Scientist: The target is a PqqD family protein from Bacteria, and the binder is a nanobody.
Target sequence: MAERTQPNKICRPREDLGIERIEDDLLILDKRNQKVHQLNTTASVIWANIIAGQETDGIVREIVETFDISPEVASQDVTRIVDEFCALGLLENPAEHSNH
Starting binder sequence, its residues numbered sequentially along the chain: QVQLVESGGGLVQAGDSLRLSCAASGRTVSNYQMGWFRQALGKEREFVAVINLGSGFTYYTDSVKGRFTISRDNAKNTVYLQMNSLKPEDTAVYYCARDATTDKSLSLRPEDYAYWGQGTQVTVSS

Folding the sequences together gives this model.
């Protein structure tokens, strides 16, 4: 990576999301965009850690322990899945938070 | 170029069951969602149920959860809506809709669906 593109902190989940659990998977209800996202087991664990306020390094360690994979693979998975959450509009940038 | 044909509507009593069918025909490209919407007289079209054709995952509006079941039959290119314990508030024209997407997310918005049937009337008397 040629430059620092992300701080170590994860953007916050939107407050207007609904969460349901179906077996080991989470279902995210996005009423604003009227969409429903089904998260697989790995994405569900990552989402739960984001909700709990964990930062990227902590999430990677949790994935390493939970799935018994290398830190390099876990870091790639966490980055990819967090990017997907952002692309889906499920996370909001802390700098864009306002009273309006 | 997808054509959708609904059938199975009718006049029933509260508490009855109906099964709606939506037969799809024509060429399809990466269509992964089919849904049911309904429109009561004087109201806007609202989401009822949706299924991801690839994964089989389903989602329902709260007022029908536990009473309605969406399902599919691969051999017939058909999606069904089983409606149990019908109430007068379920009275509406029911529309089948299909979207051309590869997204794993399910959309609840009518504007995200590209293909629509003509609708079938369901009337539930008390």
């Amino acid at each position: 990576m040629a430059e620092r593109t992300q701080p170590n902190k994860i953007c916050r989940p939107r407050e207007d999301l609904g969460i349901e659990r179906i077996e080991d998977d989470l279902l995210i209800l996005d009423k604003r965009n009227q969409k429903v996202h089904q998260l697989n087991t790995t994405a569900s664990v990552i989402w739960a850690n984001i909700i709990a306020g964990q930062e990227t390094d902590g999430i990677v360690r949790e994935i390493v322990e939970t799935f018994d994979i290398s830190p390099e693979v876990a870091s790639q998975d966490v980055t990819r899945i967090v990017d997907e959450f952002c692309a889906l509009g499920l996370l909001e940038n802390p700098a864009e938070h306002s009273n309006h | 170029q997808v054509q959708l044909v609904e059938s199975g509507g009718g006049l029933v009593q509260a508490g009855d069951s109906l099964r709606l069918s939506c037969a799809a025909s024509g060429r399809t490209v990466s269509n992964y969602q089919m849904g049911w919407f309904r429109q009561a007289l004087g109201k806007e079209r609202e989401f009822v149920a949706v299924i991801n054709l690839g994964s089989g995952f389903t989602y329902y509006t709260d007022s029908v959860k536990g009473r309605f079941t969406i399902s599919r039959d691969n051999a017939k290119n058909t999606v069904y809506l089983q409606m149990n314990s019908l109430k007068p508030e379920d009275t509406a024209v029911y529309y089948c809709a299909r979207d051309a997407t590869t997204d794993k997310s399910l959309s609840l918005r009518p504007e995200d669906y590209a293909y629509w049937g003509q609708g079938t009337q369901v009337t539930v008397s008390s």
Every structure here, and every effect on binding, is a computed prediction rather than a measurement. The first variant carries Asp99His and Asp103Glu, both in CDR3. With respect to the target, does it bind more tightly than the parent sequence?

Colleague: Yes, it is predicted to bind more tightly, so both mutations carry forward. In the parent sequence, binder Asp103 makes only slight contact with target Lys35, and Asp99 has no lasting contact. In the variant, Glu103 forms a salt bridge with Lys35, His99 comes just within reach of it, and binder Ser107 gains a hydrogen bond to the same lysine. Glutamate keeps aspartate's negative charge on a longer side chain, which probably helps it meet the lysine. The two mutations arrive together, so their shares can't be separated.

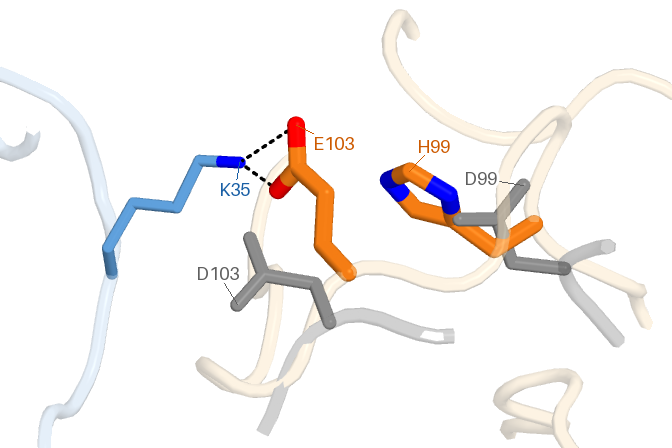
Asp103Glu and Asp99His near target Lys35, with the old side chains in gray, the new ones in orange and the target residue in blue. Here and below, any dashes link polar atoms that lie close in one sampled model; the discussion ignores those that don't recur across predictions.

Scientist: Next, Phe57Val in CDR2 with Leu108Ile in CDR3. Is the pair favourable or unfavourable for binding?

Colleague: Unfavourable, with a large predicted loss, so the parent sequence stays. There, binder Phe57 lies against target Leu27, Val36 and Gln38. Leu108 covers target Gln34 and Val36, and its backbone hydrogen-bonds to the backbone of Gln34. The model finds no reliable placement for either replacement. Valine is smaller than phenylalanine and has no ring, so it probably covers this patch poorly, but the pair doesn't show which mutation does the damage.

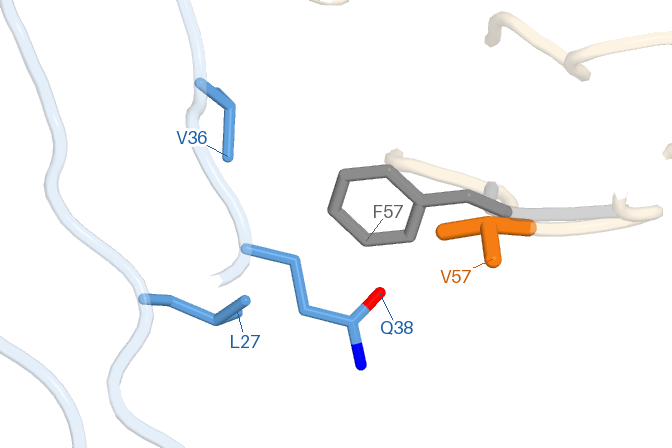
Phe57Val, laid onto the earlier design's pose, with target residues Leu27, Val36 and Gln38.

Scientist: Now three CDR3 mutations: His99Tyr, Lys104Gln and Leu108Thr. Does the variant improve, impair or maintain binding?

Colleague: It likely impairs it, and by a wide margin; none of the three is kept. Binder Lys104 has no lasting target contact to lose, and His99 only grazes target Lys35. Leu108 has more at stake, with its contacts to target Gln34 and Val36. Threonine is smaller and more polar than leucine, so a poorer match to Val36 is a plausible contributor. The variant has no dependable modelled pose, so the blame can't be assigned.

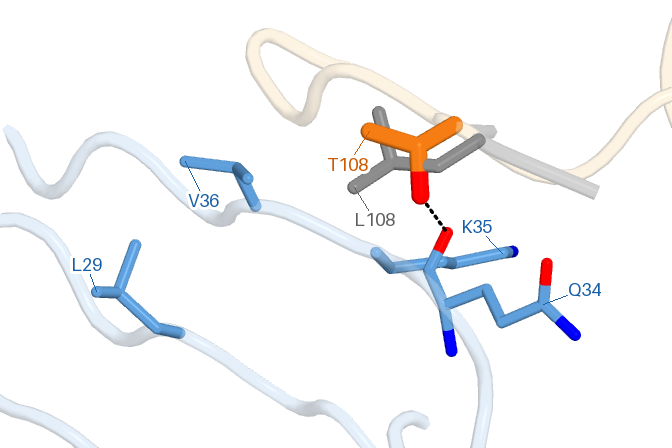
Leu108Thr with target residues Leu29, Gln34, Lys35 and Val36.

Scientist: Take Gln33Asn in CDR1 and Tyr59Trp in CDR2. Does this variant compromise recognition of the target?

Colleague: No, recognition is predicted to improve, and both mutations join the parent sequence. Binder position 33 has no lasting target contact before or after. At position 59, tyrosine touches target Val36, while tryptophan reaches Leu27 and Leu29 as well. The larger aromatic surface probably suits this greasy patch, though Gln33Asn isn't tested separately.

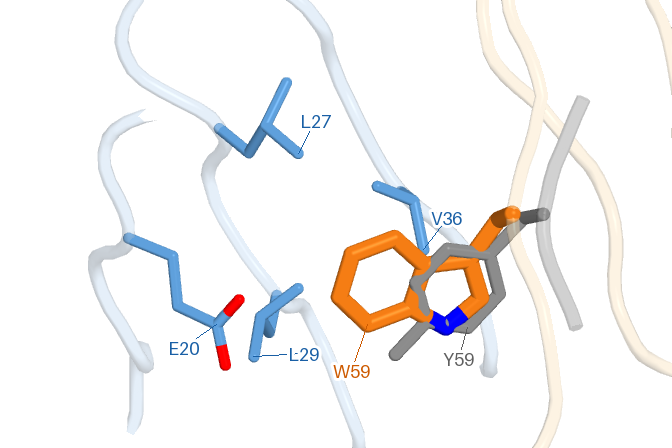
Tyr59Trp with target residues Glu20, Leu27, Leu29 and Val36.

Scientist: Compare the parent sequence with a variant carrying Phe57Tyr and Trp59Tyr, both in CDR2. Which binds the target more tightly?

Colleague: The parent sequence does, by prediction, and it stays. Binder Phe57 touches target Leu27, Val36, His37 and Gln38, whereas Tyr57 keeps only Gln38. Trp59 contacts Leu27, Leu29 and Val36, and Tyr59 gives up Leu27. The shrunken hydrophobic contact fits the weaker result, but the two changes are entangled.

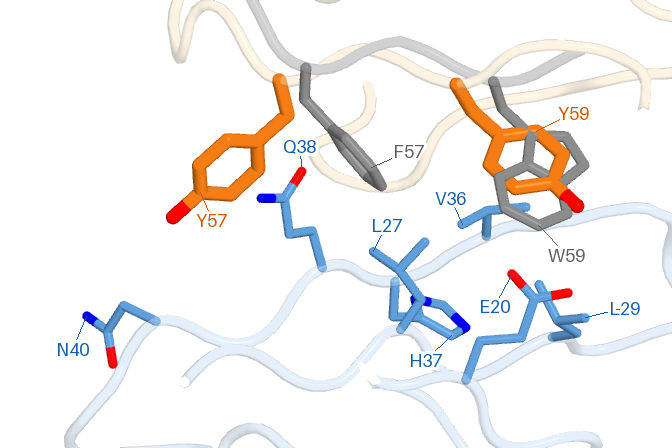
Trp59Tyr and Phe57Tyr with nearby target residues including Leu27, Leu29, Val36 and Gln38.

Scientist: Would Val29Ile, a single mutation in CDR1, tighten or loosen the grip on the target?

Colleague: Neither, likely; predicted binding is about the same, and the mutation isn't carried forward. Binder position 29 has no lasting target contact with either side chain. Exchanging one greasy residue for a slightly larger one away from the interface would be expected to matter little.

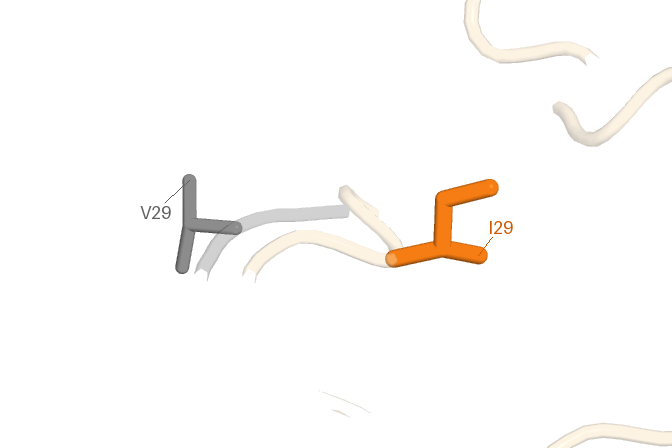
Val29Ile, with the old binder laid onto the new pose and no target residue close enough to be drawn.

Scientist: Then Ser105Arg, Leu106Pro and Leu108Tyr, all in CDR3. Does this variant bind more tightly than the parent sequence?

Colleague: No, predicted binding is far weaker, and the parent sequence stays. In it, binder Ser105 touches and hydrogen-bonds to target His37, Leu106 pairs backbone to backbone with Val36, and Leu108 does the same with Gln34. None of the replacements is placed reliably. Proline restricts the backbone and lacks its usual N–H, so it may disturb that pairing, but arginine and tyrosine change the same stretch at once.

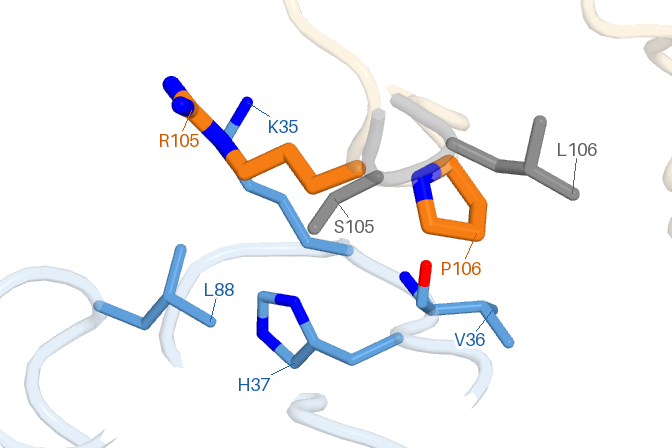
Ser105Arg and Leu106Pro, laid onto the earlier design's pose, with target residues Lys35, Val36, His37 and Leu88.

Scientist: Trp59Tyr comes up again, this time with Ser105Thr in CDR3. Favourable or unfavourable?

Colleague: Unfavourable, by prediction, so neither mutation is kept. Binder Thr105 keeps the hydrogen bond to target His37 and also touches Lys35, which gains a salt bridge from binder Asp112. Yet Tyr59 loses the contact with Leu27 that Trp59 has. One reading is that the smaller ring costs more than the new contacts return, although Ser105Thr could also contribute to the loss.

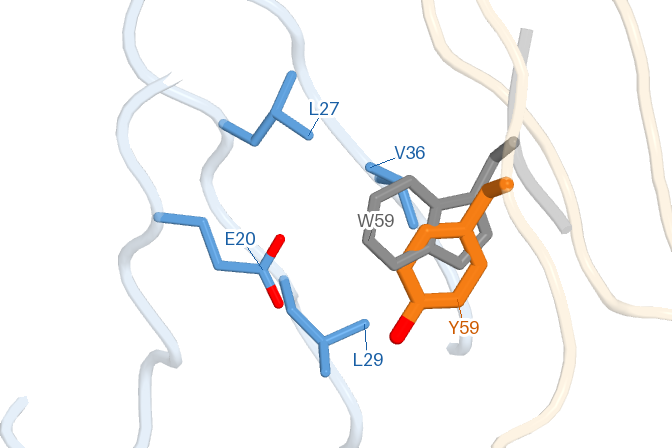
Trp59Tyr with target residues Glu20, Leu27, Leu29 and Val36.

Scientist: Arg109Tyr in CDR3 stands alone. Does it improve, impair or maintain binding?

Colleague: It likely impairs it, severely, and the parent sequence keeps Arg109. As the only mutation, it accounts for the whole predicted loss. Binder Arg109 rests against target Gln34, and Tyr109 has no reliable modelled position. That one contact doesn't explain so large a drop.

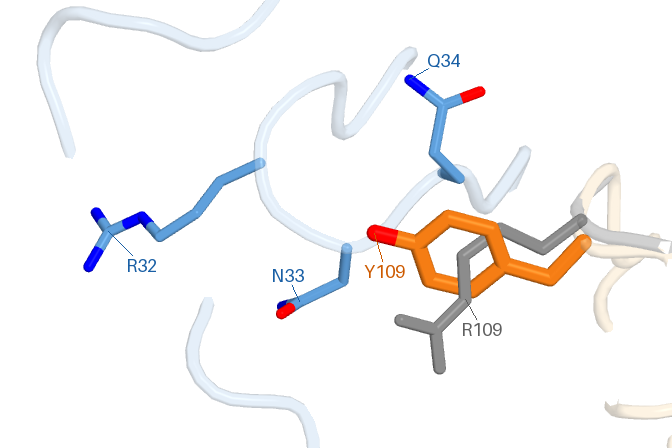
Arg109Tyr with target residues Arg32, Asn33 and Gln34.

Scientist: What about Leu106Tyr with Arg109Glu, both in CDR3? Is recognition of the target compromised?

Colleague: Yes, badly, according to the prediction, and neither mutation is adopted. In the parent sequence, binder Leu106 shares a backbone hydrogen bond with target Val36, and Arg109 touches Gln34. The variant has no trustworthy pose to show what replaces them. Tyrosine is bulkier and glutamate reverses arginine's charge, so either could be disruptive.

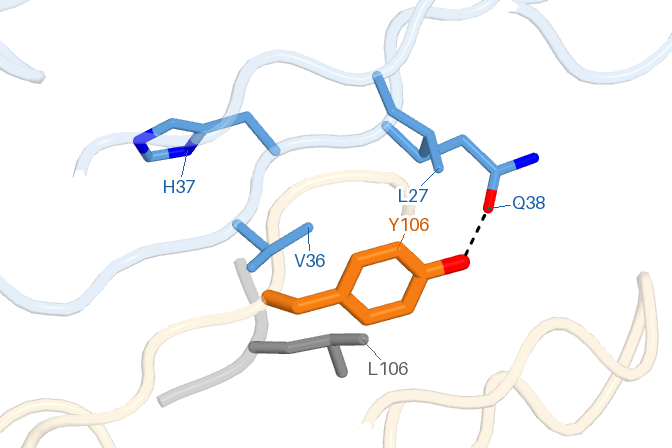
Leu106Tyr with target residues Leu27, Val36, His37 and Gln38.

Scientist: Compare the parent sequence with a variant carrying Ser105Thr and Arg109Glu. Which binds more tightly?

Colleague: The parent sequence, by a large predicted margin, so it remains. The contacts don't explain this. Binder Thr105 keeps its hydrogen bond to target His37 and adds contact with Lys35, Glu109 still touches Gln34, and binder Asp112 gains a salt bridge with Lys35. Ser105Thr also appears in the milder loss alongside Trp59Tyr, which points suspicion at Arg109Glu without proving it.

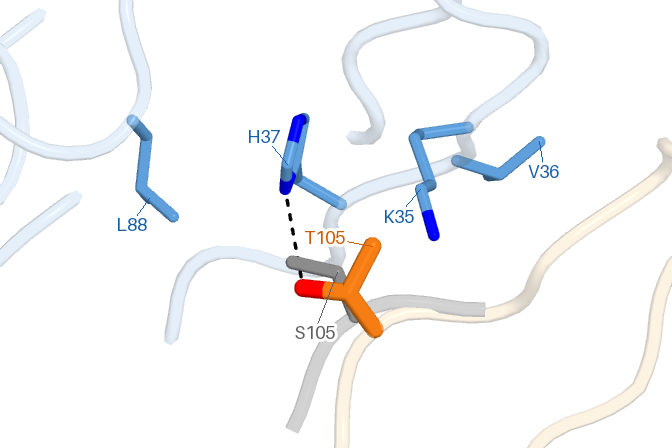
Ser105Thr with target residues Lys35, Val36, His37 and Leu88.

Scientist: Would Phe57Trp in CDR2, with Glu103Pro and Ser107Ile in CDR3, tighten or loosen the grip?

Colleague: Loosen it, greatly, by prediction; all three are dropped. Proline has no charge, so it can't replace binder Glu103's salt bridge with target Lys35. That is one likely cost. Phe57 also has its contacts around target Leu27 and Val36 at risk, while Ser107 only lightly meets Gln34 and Lys35. With no reliable pose, it's unclear whether tryptophan could fit at position 57.

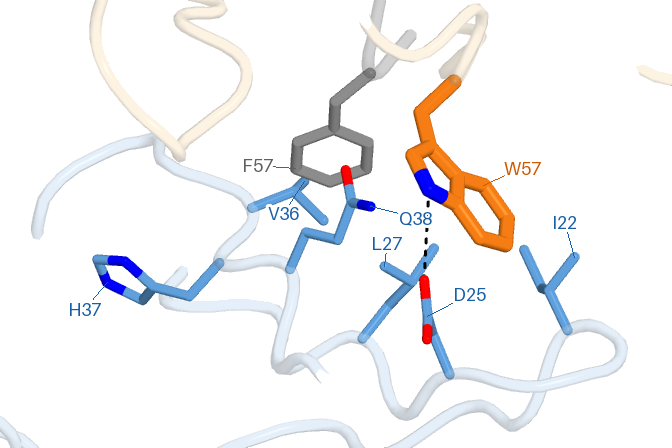
Phe57Trp with nearby target residues including Leu27, Val36, His37 and Gln38.

Scientist: Now Trp59Leu in CDR2, plus Ser105Gln and Arg109Gln in CDR3. Does this one bind more tightly than the parent sequence?

Colleague: No, it is predicted to bind far more weakly, and the parent sequence is unchanged. Leucine is greasy but lacks tryptophan's broad aromatic surface, so it probably covers target Leu27, Leu29 and Val36 less well. Binder Ser105's hydrogen bond to His37 and Arg109's contact with Gln34 are also put at risk. None of the new side chains is placed with confidence, and the three effects can't be divided.

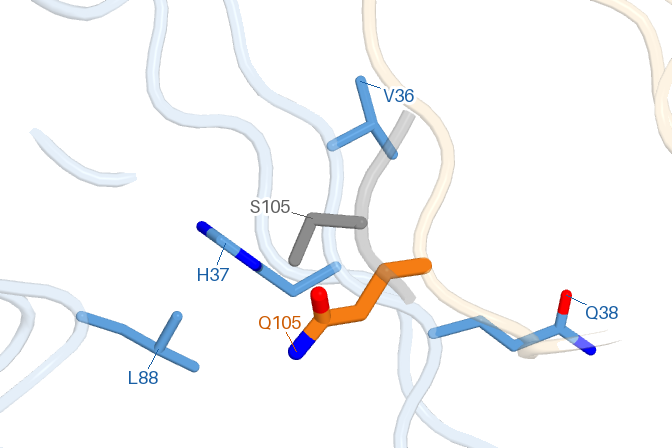
Ser105Gln with target residues Val36, His37, Gln38 and Leu88.

Scientist: Phe57Leu in CDR2 with Leu106Gly in CDR3: favourable or unfavourable?

Colleague: Unfavourable, with a large predicted loss, and neither is kept. Leucine at 57 removes the ring that meets target Leu27, Val36, His37 and Gln38. Glycine at 106 removes the side chain and makes the backbone more flexible, which may unsettle the pairing with Val36. Either could matter, and the variant gives no dependable pose to decide between them.

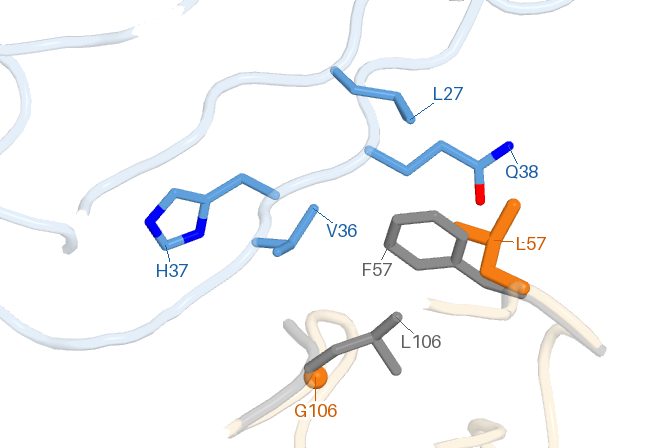
Phe57Leu and Leu106Gly, laid onto the earlier design's pose, with target residues Leu27, Val36, His37 and Gln38.

Scientist: Leu106Asn and Arg109Ser, both in CDR3. Improve, impair or maintain?

Colleague: Likely impair, again by a large margin, so the parent sequence stands. Binder Leu106 meets target Val36 through its backbone, which asparagine also has, so the lost contact alone doesn't say why the side chain matters. Serine is much shorter than arginine and may reach Gln34 less well. The model settles on no reliable arrangement for either.

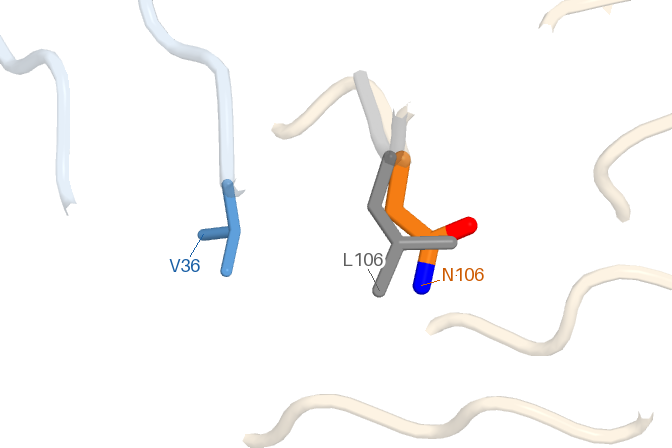
Leu106Asn with target residue Val36.

Scientist: Leu53Ser is a single mutation in CDR2. Does it compromise recognition?

Colleague: No, recognition is predicted to improve, and Ser53 enters the parent sequence. The gain belongs to this mutation alone, yet neither leucine nor serine at 53 has a lasting target contact. What changes is nearby: binder Ser55 gains a hydrogen bond to target Gln38. The effect therefore looks indirect, perhaps through a small shift in the loop.

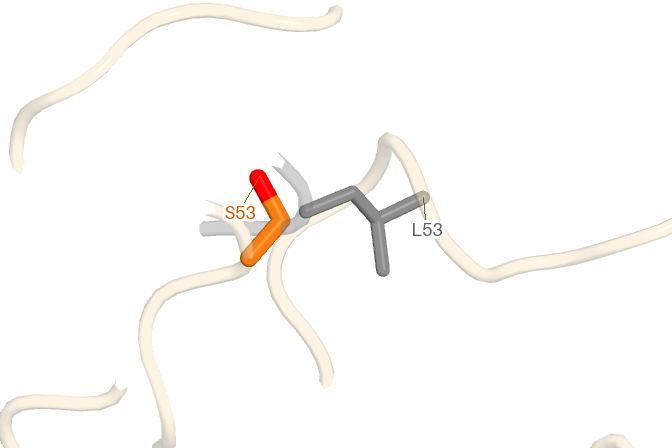
Leu53Ser, with no target residue close enough to be drawn.

Scientist: Compare the parent sequence with a variant carrying Phe57Tyr, Trp59Leu and Leu106Phe. Which binds more tightly?

Colleague: The parent sequence, by far, in the prediction; the three mutations are discarded. Binder Trp59 now touches target Glu20 as well as Leu27, Leu29 and Val36, and leucine offers less surface to cover them. Leu106Phe also alters the residue whose backbone pairs with Val36. No reliable pose is available, so Phe57Tyr can't be judged from this combination.

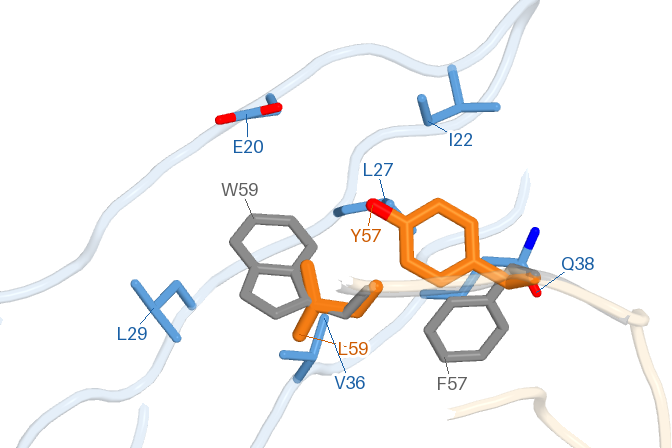
Phe57Tyr and Trp59Leu, laid onto the earlier design's pose, with nearby target residues including Leu27, Leu29, Val36 and Gln38.

Scientist: And Phe57Tyr in CDR2 with Arg109Asn and Asp112Glu in CDR3? Would they tighten or loosen the grip?

Colleague: Tighten it, by prediction, and all three are carried forward. Binder Tyr57 keeps phenylalanine's contacts with target Leu27, Val36 and Gln38, and its side chain adds a hydrogen bond to Val36's backbone. Asn109 still touches Gln34. Asp112 makes only slight contact with Lys35, whereas the longer Glu112 forms a salt bridge with it, and binder Ser107 now rests against that lysine too. The added polar and charged contacts fit the gain, but its division among the mutations is unknown.

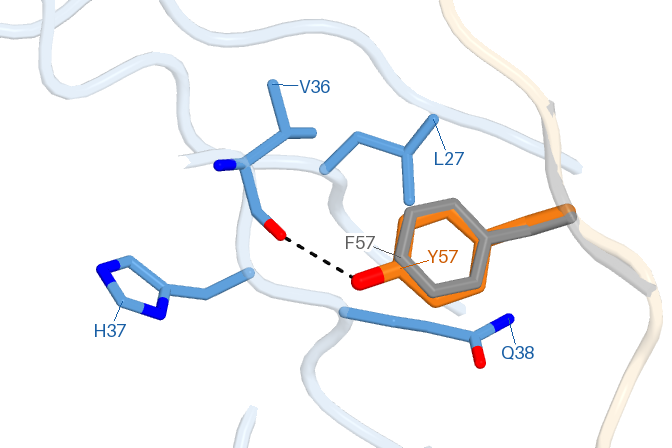
Phe57Tyr with target residues Leu27, Val36, His37 and Gln38.

Scientist: So which sequence is the overall best?

Colleague: This last variant, predicted to bind far more tightly than the starting design. It combines Gln33Asn, Leu53Ser, Phe57Tyr, Tyr59Trp, Asp99His, Asp103Glu, Arg109Asn and Asp112Glu.
Final binder sequence: QVQLVESGGGLVQAGDSLRLSCAASGRTVSNYNMGWFRQALGKEREFVAVINSGSGYTWYTDSVKGRFTISRDNAKNTVYLQMNSLKPEDTAVYYCARHATTEKSLSLNPEEYAYWGQGTQVTVSS

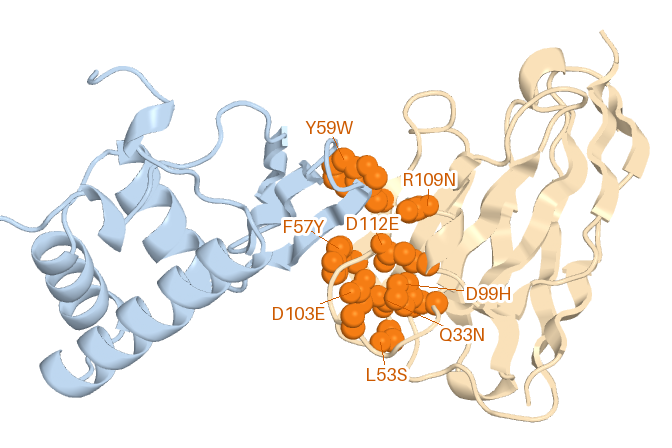
The whole final complex, with the target in pale blue, the binder in pale orange and the side chains that differ from the start as orange spheres.

Scientist: What does this target want from a binder?

Colleague: The predictions favor an aromatic pair in CDR2 against the target's greasy strand surface. At binder position 59, tryptophan covers Leu27, Leu29 and Val36; both variants that return it to tyrosine are weaker, and both with leucine are much weaker, always alongside other mutations. At 57, phenylalanine works, and tyrosine works when Trp59 is kept and can add a hydrogen bond. Valine, leucine and tryptophan there appear only in failed combinations.

Target Lys35 favors negative charge, with glutamate at binder positions 103 and 112. In CDR3, keep Leu106 and Leu108, whose backbones pair with target Val36 and Gln34; every variant replacing either one fares far worse, though never as a single mutation. Ser105 suits His37, and no replacement there has shown a benefit.

Position 109 needs care. Arginine and, in the final combination, asparagine are accepted, but tyrosine alone is very costly, and glutamate, glutamine and serine occur only in much weaker variants. No simple rule of charge or size covers that. Away from direct contact, Leu53Ser shows that a small polar residue can help indirectly, while Val29Ile changes little. All of this is what the predictions favor; whether any of these designs really binds remains unknown.